Substitutions at a nanobody interface with B3QQE0

The target is the protein with UniProt accession B3QQE0: MKINLDRTSSGFCIGVQGTIHVAEEKLNQSGELYCLGDVVHNEVEVKRLEALGMETIDIPAFEELRDAEVLIRAHGEPPSTYETARRNNLAITDTTCPVVAKLQKTAKMLHQLGYQVIIYGKKIHPEVIGINGQCNDEGVVIKHPDLSDEAEIAPLDLGRKTALISQTTMDVPGFYELKKNLEKLFAEHGHRNPGTKSGEWMAVRDIDITSEKTGGRAMPELVYKDTICRQVSSRNGKLRDFALANDCIVFAAGRKSSNGQVLYSICKDANPHSYFIEDVDEIQPEWFVGENGKPVESVGICGATSTPMWLLEKVANYIGKTFGDDSGNPDA

Starting nanobody, numbered sequentially along the chain: EVQLVESGGGVVQPGRSLRLSCAASGFTFSSYTMHWVRQAPGKGLEWIGWIYRSGSTFYNPSLKSLVTISRDDSTNTLYLQMNSLRAEDTAIYYCARVHLKDTGDAFDYWGKGTLVTVSS

The two are predicted to dock like this:
């Protein structure tokens, strides 16, 4: 039984790597660090860092905290978090992923230009809360690209100039499906960019949004920007190929990881013998037995952008030691 | 308009240190994560590291012992300190506000670069 570990399209994205690195350095220096919310959507990794002295706090605890150091995780925070930190004399170690920080500024500028901002994303996700905070919480969050959730679309003002952006961890096909459905919805209401019969919205660039000389004064009524992170979107095709190349797949992620759910669904679609775990204790022996009663010939091990590589290596070593003699060294 | 101007490049002997500067204007420097990248002759872009708004740093693991990134928000200046320079560190060094991996736009905010040549 050959064990293949996906080292190229699995494990922390560079934004999460930065957050974890800074957290570890702070913990090595002082032995203590507050983190607002789970540092990453992976409970195994959170517990590891808590064992080093990190304390995860929620908003109520953060509002009571005084004269302390608090880590802002890769997902970012709304402006109100930074205001509370100033009021409470907190030292903020801000590790907001650069991609998320850029998206927050995009959202703020679109809102300041008078756009109704639509956010493709999950309303309760920390990243969306941070993005919407830049829009004074007036952004319309849509999770279902087919517009099937009436409660999601009820806040829309179909006559207002409008901009579509996305949470960085959403799927690209869903974003463009939403764009197409919004184009139809607004056009049916009689709202189109001038000179378009199809009601298409205009793609905009950072320079159009952020430039003083071109900053929105000439931008059309209906615009969009694909703000999905390349670290996220580039993994889908590679992961599908990986899943197809193995007899079974063990996918390790935190169940709260949005990216984890997307990537697991890709694995499962490509290979029905795909199995989701958070840690090695969830592994079942029957996963490695083919329909002929013999061991499967290959096992692929992969994970999400919130999955530490050390956990993927732990999974590979566990499977190799427990179920296979020919896999004493996980595939590098 | 956004401007990033690198300086401090030149010819330097192996084993020596060099400090590069990047002067920023046309935006609120203190509110951005800032990056250093380099391009060796005939190679693709290599990310060196970034510095968060809070001043914390994160480096390419292969370079972390050789480089230090710092910022001075009062002068809108980004710095790259490089130590124990080797011939393979010969490259054009760029500071950036937005790196290529996270943008779908045709335009990035980069400096024109400063050439560092490590030669005996």

All structures and outcomes here are computed predictions, plausible but not confirmed by measurement.

1. What happens with W50F/R53F/T103I, two substitutions in CDR2 and one in CDR3? Result: The candidate scores far below the start, which remains the working design. Originally, binder Trp50 rests on target Ile14 and Pro98, while binder Arg53 forms a salt bridge with target Asp94 and a hydrogen bond with Tyr82. Binder Thr103 only grazes the target. The altered nanobody cannot be placed reliably. A smaller ring at 50 and the lost charge at 53 are plausible causes, but no substitution is tested separately.

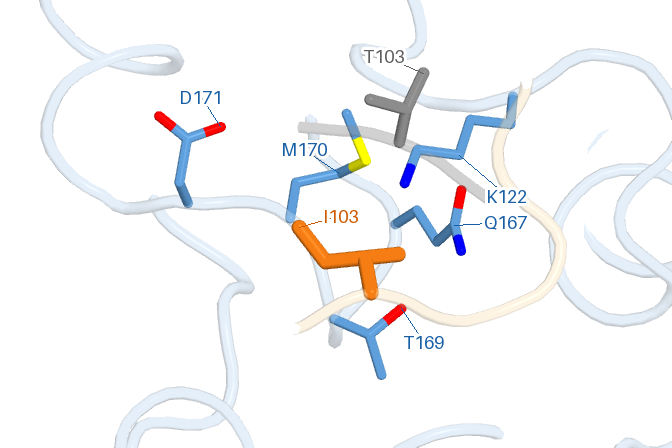
T103I, old side chain in gray overlaid on the new pose in orange, with target Lys122, Gln167 and Met170 among the residues in blue. Each close-up shows one of several predicted models, with close polar atoms joined by dashes; the text follows the consensus of the predictions, so the two can differ.

2. What does S31E do in CDR1? Result: It scores about level with the working design and is not kept. Binder Ser31 hydrogen-bonds to target Lys105 through both backbone and side chain, whereas Glu31 keeps only the backbone bond and forms no salt bridge despite its charge. CDR3 gains contacts with target Arg230 and Gln231, but binder Ser54 loses its hold on target Asp94, so the changes may cancel.

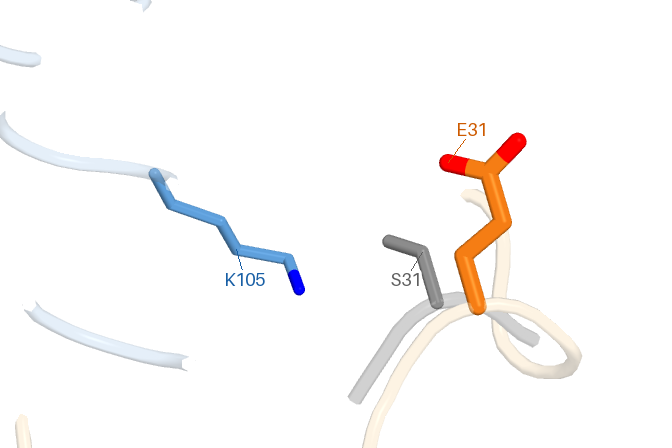
S31E beside target Lys105.

3. How does S31E/D105E, spanning CDR1 and CDR3, fare? Result: The modelled interface improves slightly, and this becomes the working design. Binder Glu31 now forms a salt bridge with target Lys105. The longer acid at binder position 105 switches its salt bridge from target Lys225 to Lys102, while staying near the similarly charged Asp206. Since S31E alone makes little difference, the gain probably comes from D105E or from the pairing.

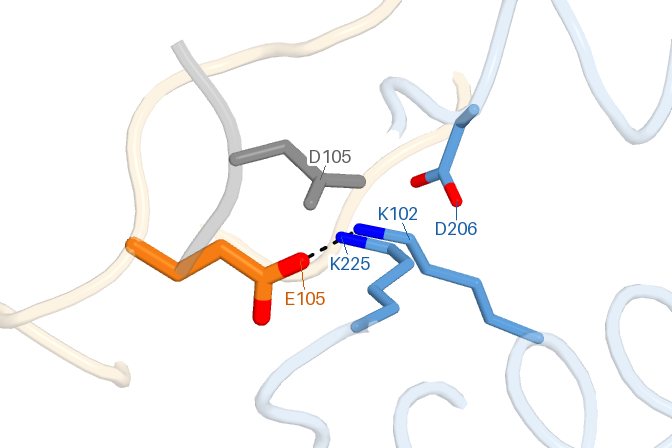
D105E with target Lys102, Asp206 and Lys225, the old binder overlaid on the new pose.

4. What follows from H99Y/K101S in CDR3? Result: The score is essentially unchanged, and the pair is set aside. Binder Tyr99 keeps the histidine's contacts with target Pro98 and Val99, reaches Ile14 and hydrogen-bonds to Gln231. Binder Ser101 bonds to the backbone of target Arg230 and Gln231, where the lysine had no stable partner. Losses may offset these gains: binder His35 leaves target Pro98, binder Phe58 leaves target Ile14, and the salt bridge to target Lys102 breaks.

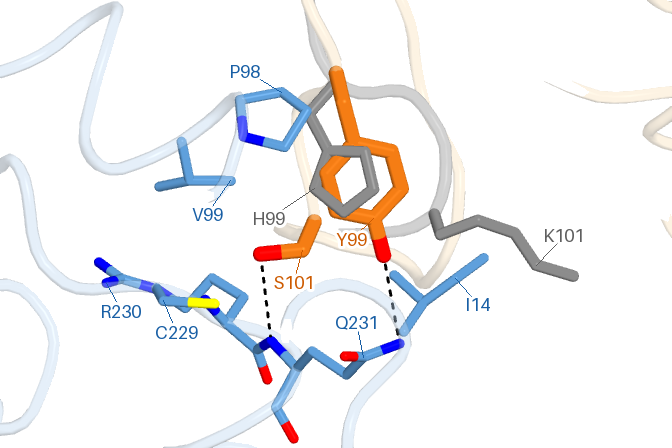
H99Y/K101S among target Ile14, Pro98, Val99, Arg230 and Gln231.

5. What is the effect of T103W in CDR3? Result: It is computed to be neutral and is not adopted. Binder Thr103 has no lasting contact, while the large tryptophan ring finds hydrophobic target Ile14. The nanobody shifts, adding a salt bridge from its Glu31 to target Lys108, but binder Val98 and Glu105 both let go of target Lys102. The new packing appears to be an exchange rather than a net gain.

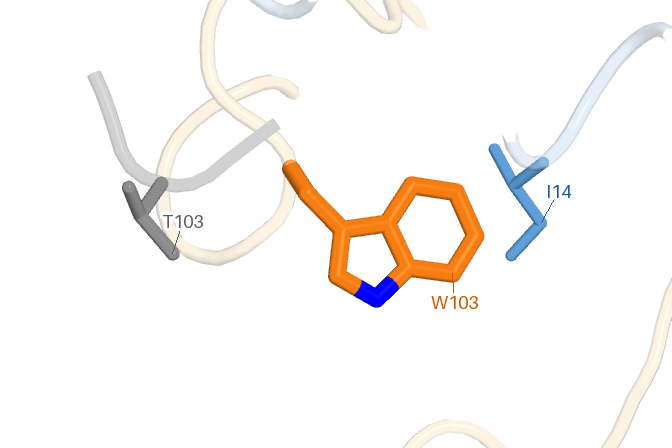
T103W with target Ile14, the old binder overlaid on the new pose.

6. How does H99I in CDR3 compare? Result: The candidate scores about the same, so the working design stands. Binder His99 lies against target Pro98 and Val99, and the branched, nonpolar isoleucine lies against Val99 and Lys102 instead. Binder Leu100 also meets target Val99. However, target Lys102 loses its salt bridge and finds positively charged binder Arg97 nearby, which may cancel any hydrophobic benefit.

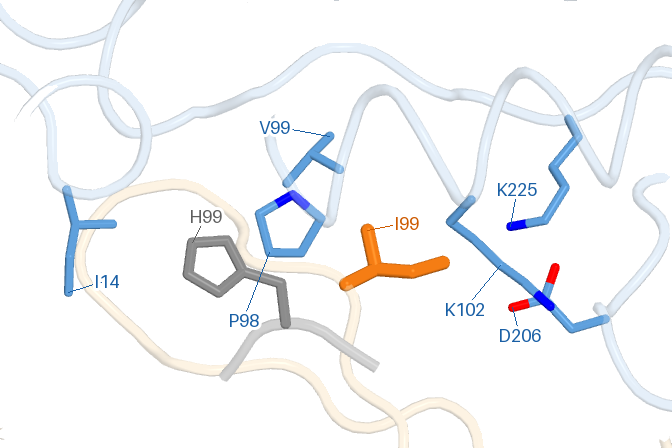
H99I with target Pro98, Val99 and Lys102.

7. What comes of T103F/G104S in CDR3? Result: The modelled interface neither improves nor deteriorates appreciably, and neither substitution is kept. Binder Phe103, like the threonine, finds no consistent partner, and Ser104 lacks the glycine's faint touch on target Arg230. Binder Glu105 loses both its attraction to target Lys102 and its proximity to acidic Asp206, possibly an even trade.

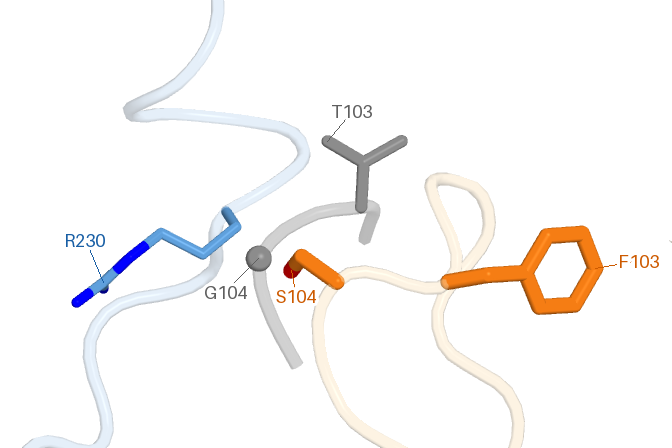
T103F/G104S with target Arg230.

8. Where does H99Y/K101S/G104S, all in CDR3, leave the design? Result: It is about equal by the score and is not carried forward. The pose moves, and binder Tyr99 gives up the histidine's packing on target Pro98 and Val99. Binder Ser101 merely brushes target Arg230 and Gln231, and binder Ser104 has no stable contact. Binder Leu100 settles against target Val99 and Lys102, perhaps compensating as binder Thr33 and His35 leave target Pro98.

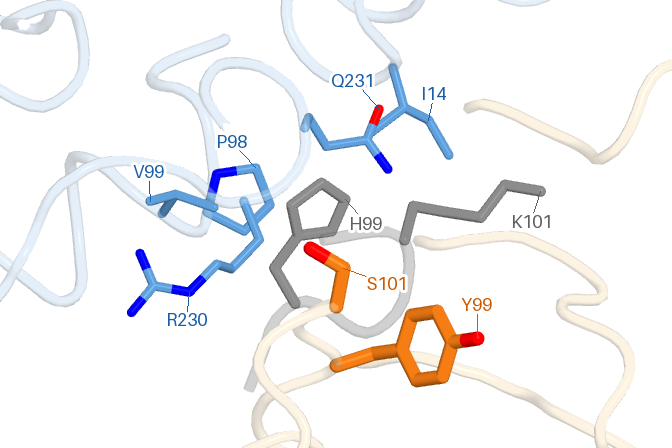
H99Y/K101S with target Pro98, Val99, Arg230 and Gln231.

9. What does H99Y in CDR3 do on its own? Result: This candidate is superior by the score and becomes the working design. Unlike the histidine on target Pro98 and Val99, binder Tyr99 makes no persistent contact. Its neighbor Leu100 takes over that nonpolar patch, and binder Thr103 meets target Cys229. The benefit therefore seems indirect, arising from a rearranged loop. Candidates 4 and 8 carry the same tyrosine without a gain, suggesting that its value depends on the rest of CDR3.

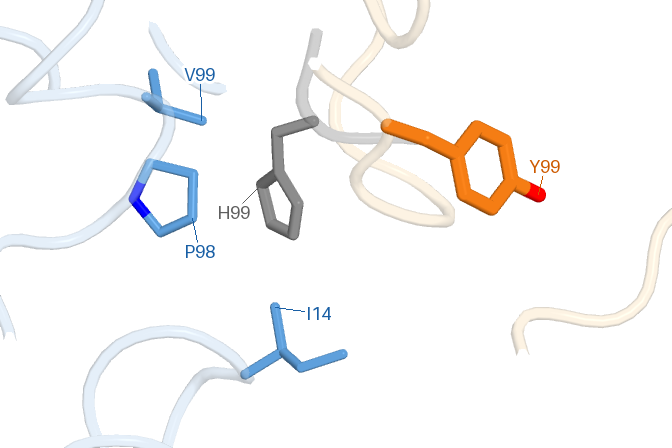
H99Y with target Ile14, Pro98 and Val99.

10. What happens when CDR3 takes K101S/T103W? Result: The modelled interface deteriorates, and the pair is dropped. Binder position 101 keeps its backbone hydrogen bond to target Gln231, which needs no particular side chain. Binder Thr103 had packed against target Cys229 and bonded backbone to backbone with Arg230, but the tryptophan only skims Gln231. New contacts form with target Glu212 and Lys213, while binder Thr33 and His35 leave target Pro98 and binder Arg53 loses target Tyr82. These losses may explain the decline, though neither substitution can be blamed alone.

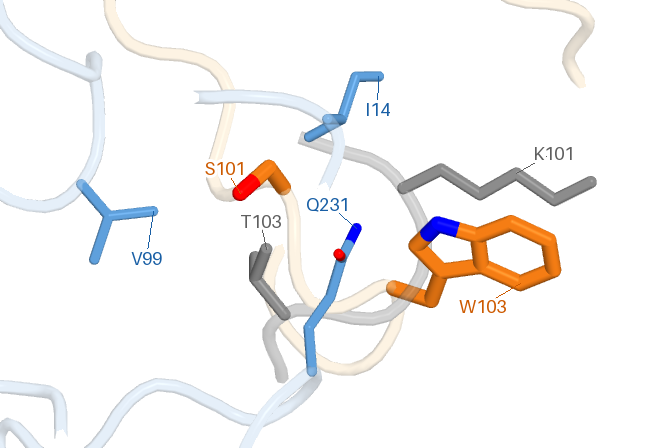
K101S/T103W with target Ile14, Val99 and Gln231, the old binder overlaid on the new pose.

11. How does the design respond to D102G/G104S in CDR3? Result: The pair is computed to be strongly unfavorable and is discarded. In the working design, binder Asp102 shares a backbone hydrogen bond with target Gln231, and binder Gly104 lightly touches target Arg230. Afterwards, no dependable binding arrangement emerges. Moving a glycine changes where a loop bends easily, but the contacts alone do not explain so large a fall.

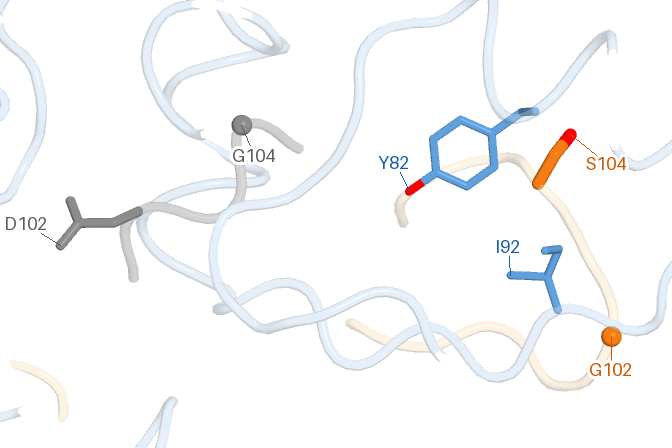
D102G/G104S with target Tyr82 and Ile92, the old binder overlaid on the new pose.

12. What is the consequence of Y52N in CDR2? Result: The candidate is far inferior by the score, so the tyrosine stays. Binder Tyr52 lies across target Val22, Asp94 and Thr95, spanning helix, strand and loop. With asparagine there, the nanobody's placement becomes uncertain. A short polar amide probably cannot cover the surface that the broad aromatic ring does, and here the loss traces to a single substitution.

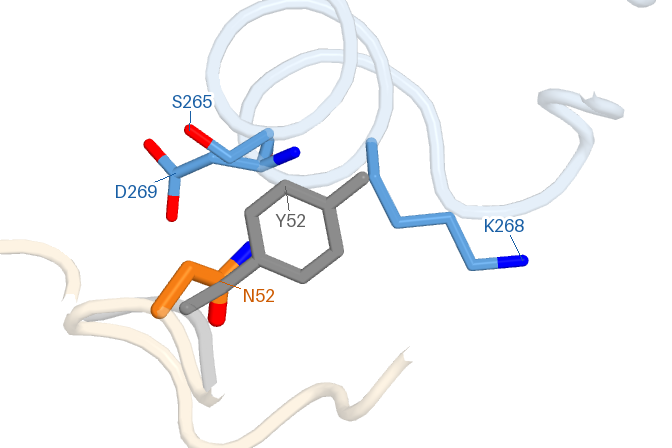
Y52N with target Ser265, Lys268 and Asp269, the old binder overlaid on the new pose.

13. What does V98D/K101S/D102G/G104S/A106G do across CDR3? Result: It scores slightly above the working design and replaces it. Binder Asp98 rests against target Lys102 as the valine did, now with a complementary charge, and binder Asp108 gains a salt bridge to that lysine. The other four new residues have no steady partners, and the loop's contacts with target Cys229, Arg230 and Gln231 fall away. Better charge matching may outweigh this, but the credit belongs to the whole set. Notably, D102G/G104S, so costly in candidate 11, is tolerated in this company.

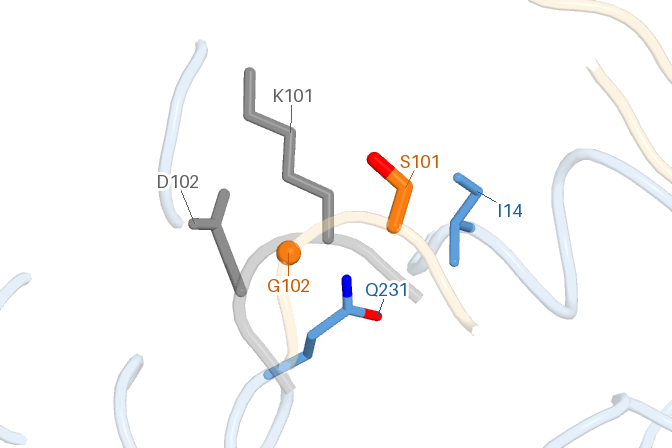
K101S/D102G with target Ile14 and Gln231.

14. How does Y109F, at the end of CDR3, fare? Result: The score hardly moves, and the substitution is not retained. Binder Phe109 preserves the tyrosine's packing on target Ile207 and also touches Asp206, suggesting that the hydroxyl is dispensable. Elsewhere, hydrogen bonds to target Thr210 and Glu212 appear while binder Tyr52 loses target Val22, with no evident net benefit.

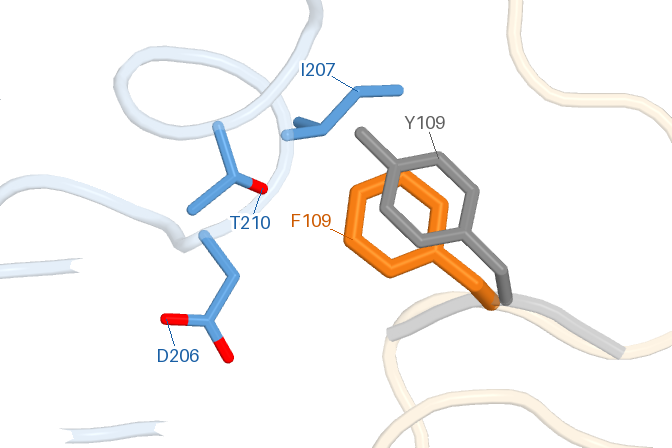
Y109F with target Asp206, Ile207 and Thr210.

15. What follows from T103W/E105K in CDR3? Result: The candidate scores below the working design and is not kept. Where binder Thr103 had no stable contact, tryptophan nestles among target Val99, Lys102, Leu103, Lys225 and Thr227. Binder Lys105 finds no partner, whereas the glutamate had grazed target Lys102. Binder Asp98 gains a salt bridge to that lysine, but binder Glu31 loses its own to target Lys105, and packing on target Asp94 and Ile207 is reduced. Accommodating the ring, or adding positive charge near a lysine-rich surface, may cost more than the new contacts return.

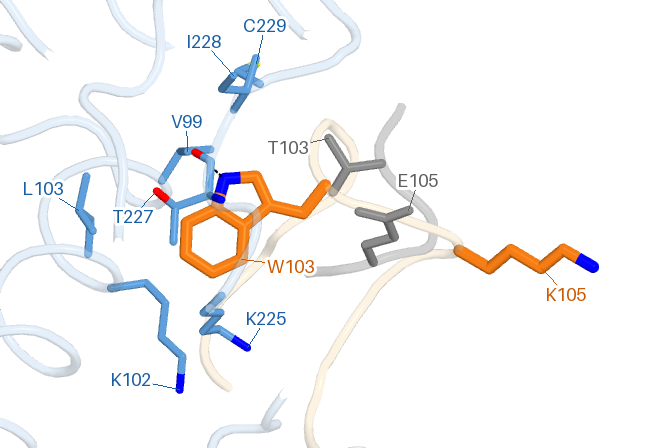
T103W/E105K with target Val99, Lys102, Leu103, Lys225 and Thr227, the old binder overlaid on the new pose.

The best design overall is candidate 13, carrying S31E/V98D/H99Y/K101S/D102G/G104S/D105E/A106G. It scores far above the start, although its interface is predicted with only moderate confidence.

Final sequence: EVQLVESGGGVVQPGRSLRLSCAASGFTFSEYTMHWVRQAPGKGLEWIGWIYRSGSTFYNPSLKSLVTISRDDSTNTLYLQMNSLRAEDTAIYYCARDYLSGTSEGFDYWGKGTLVTVSS

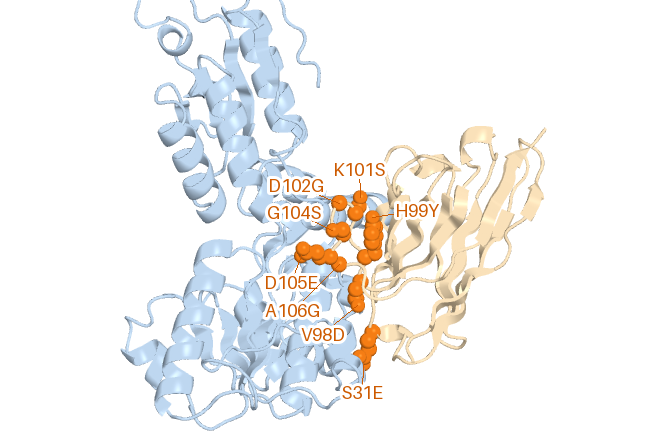
The final complex, target in pale blue and binder in pale orange, with side chains that differ from the start as orange spheres.

What does this target want from a binder? The predictions favor an aromatic core: binder Tyr52 across target Val22, Asp94 and Thr95, binder Trp47 and Trp50 on target Ile14, and binder Phe58 along target Gln17, Gly18 and His21. Binder Thr33, His35 and Trp50 gather around target Pro98, while binder Arg53 and Ser54 offer a positive charge and a hydrogen bond to target Asp94. Of these binder residues, only Tyr52 is tested alone.

Around that core, the predictions favor acids facing the target's lysines, with binder Glu31 at target Lys105 and binder Asp98 and Asp108 at target Lys102. They also favor tyrosine at binder position 99, apparently for its effect on the loop, and accept tyrosine or phenylalanine at 109 against target Ile207. They argue against trading binder Tyr52 for a small polar residue, and give no support to bulky residues at 103 or a positive charge at 105. New contacts bring little predicted benefit when they displace the core, and CDR3 substitutions are best judged in combination.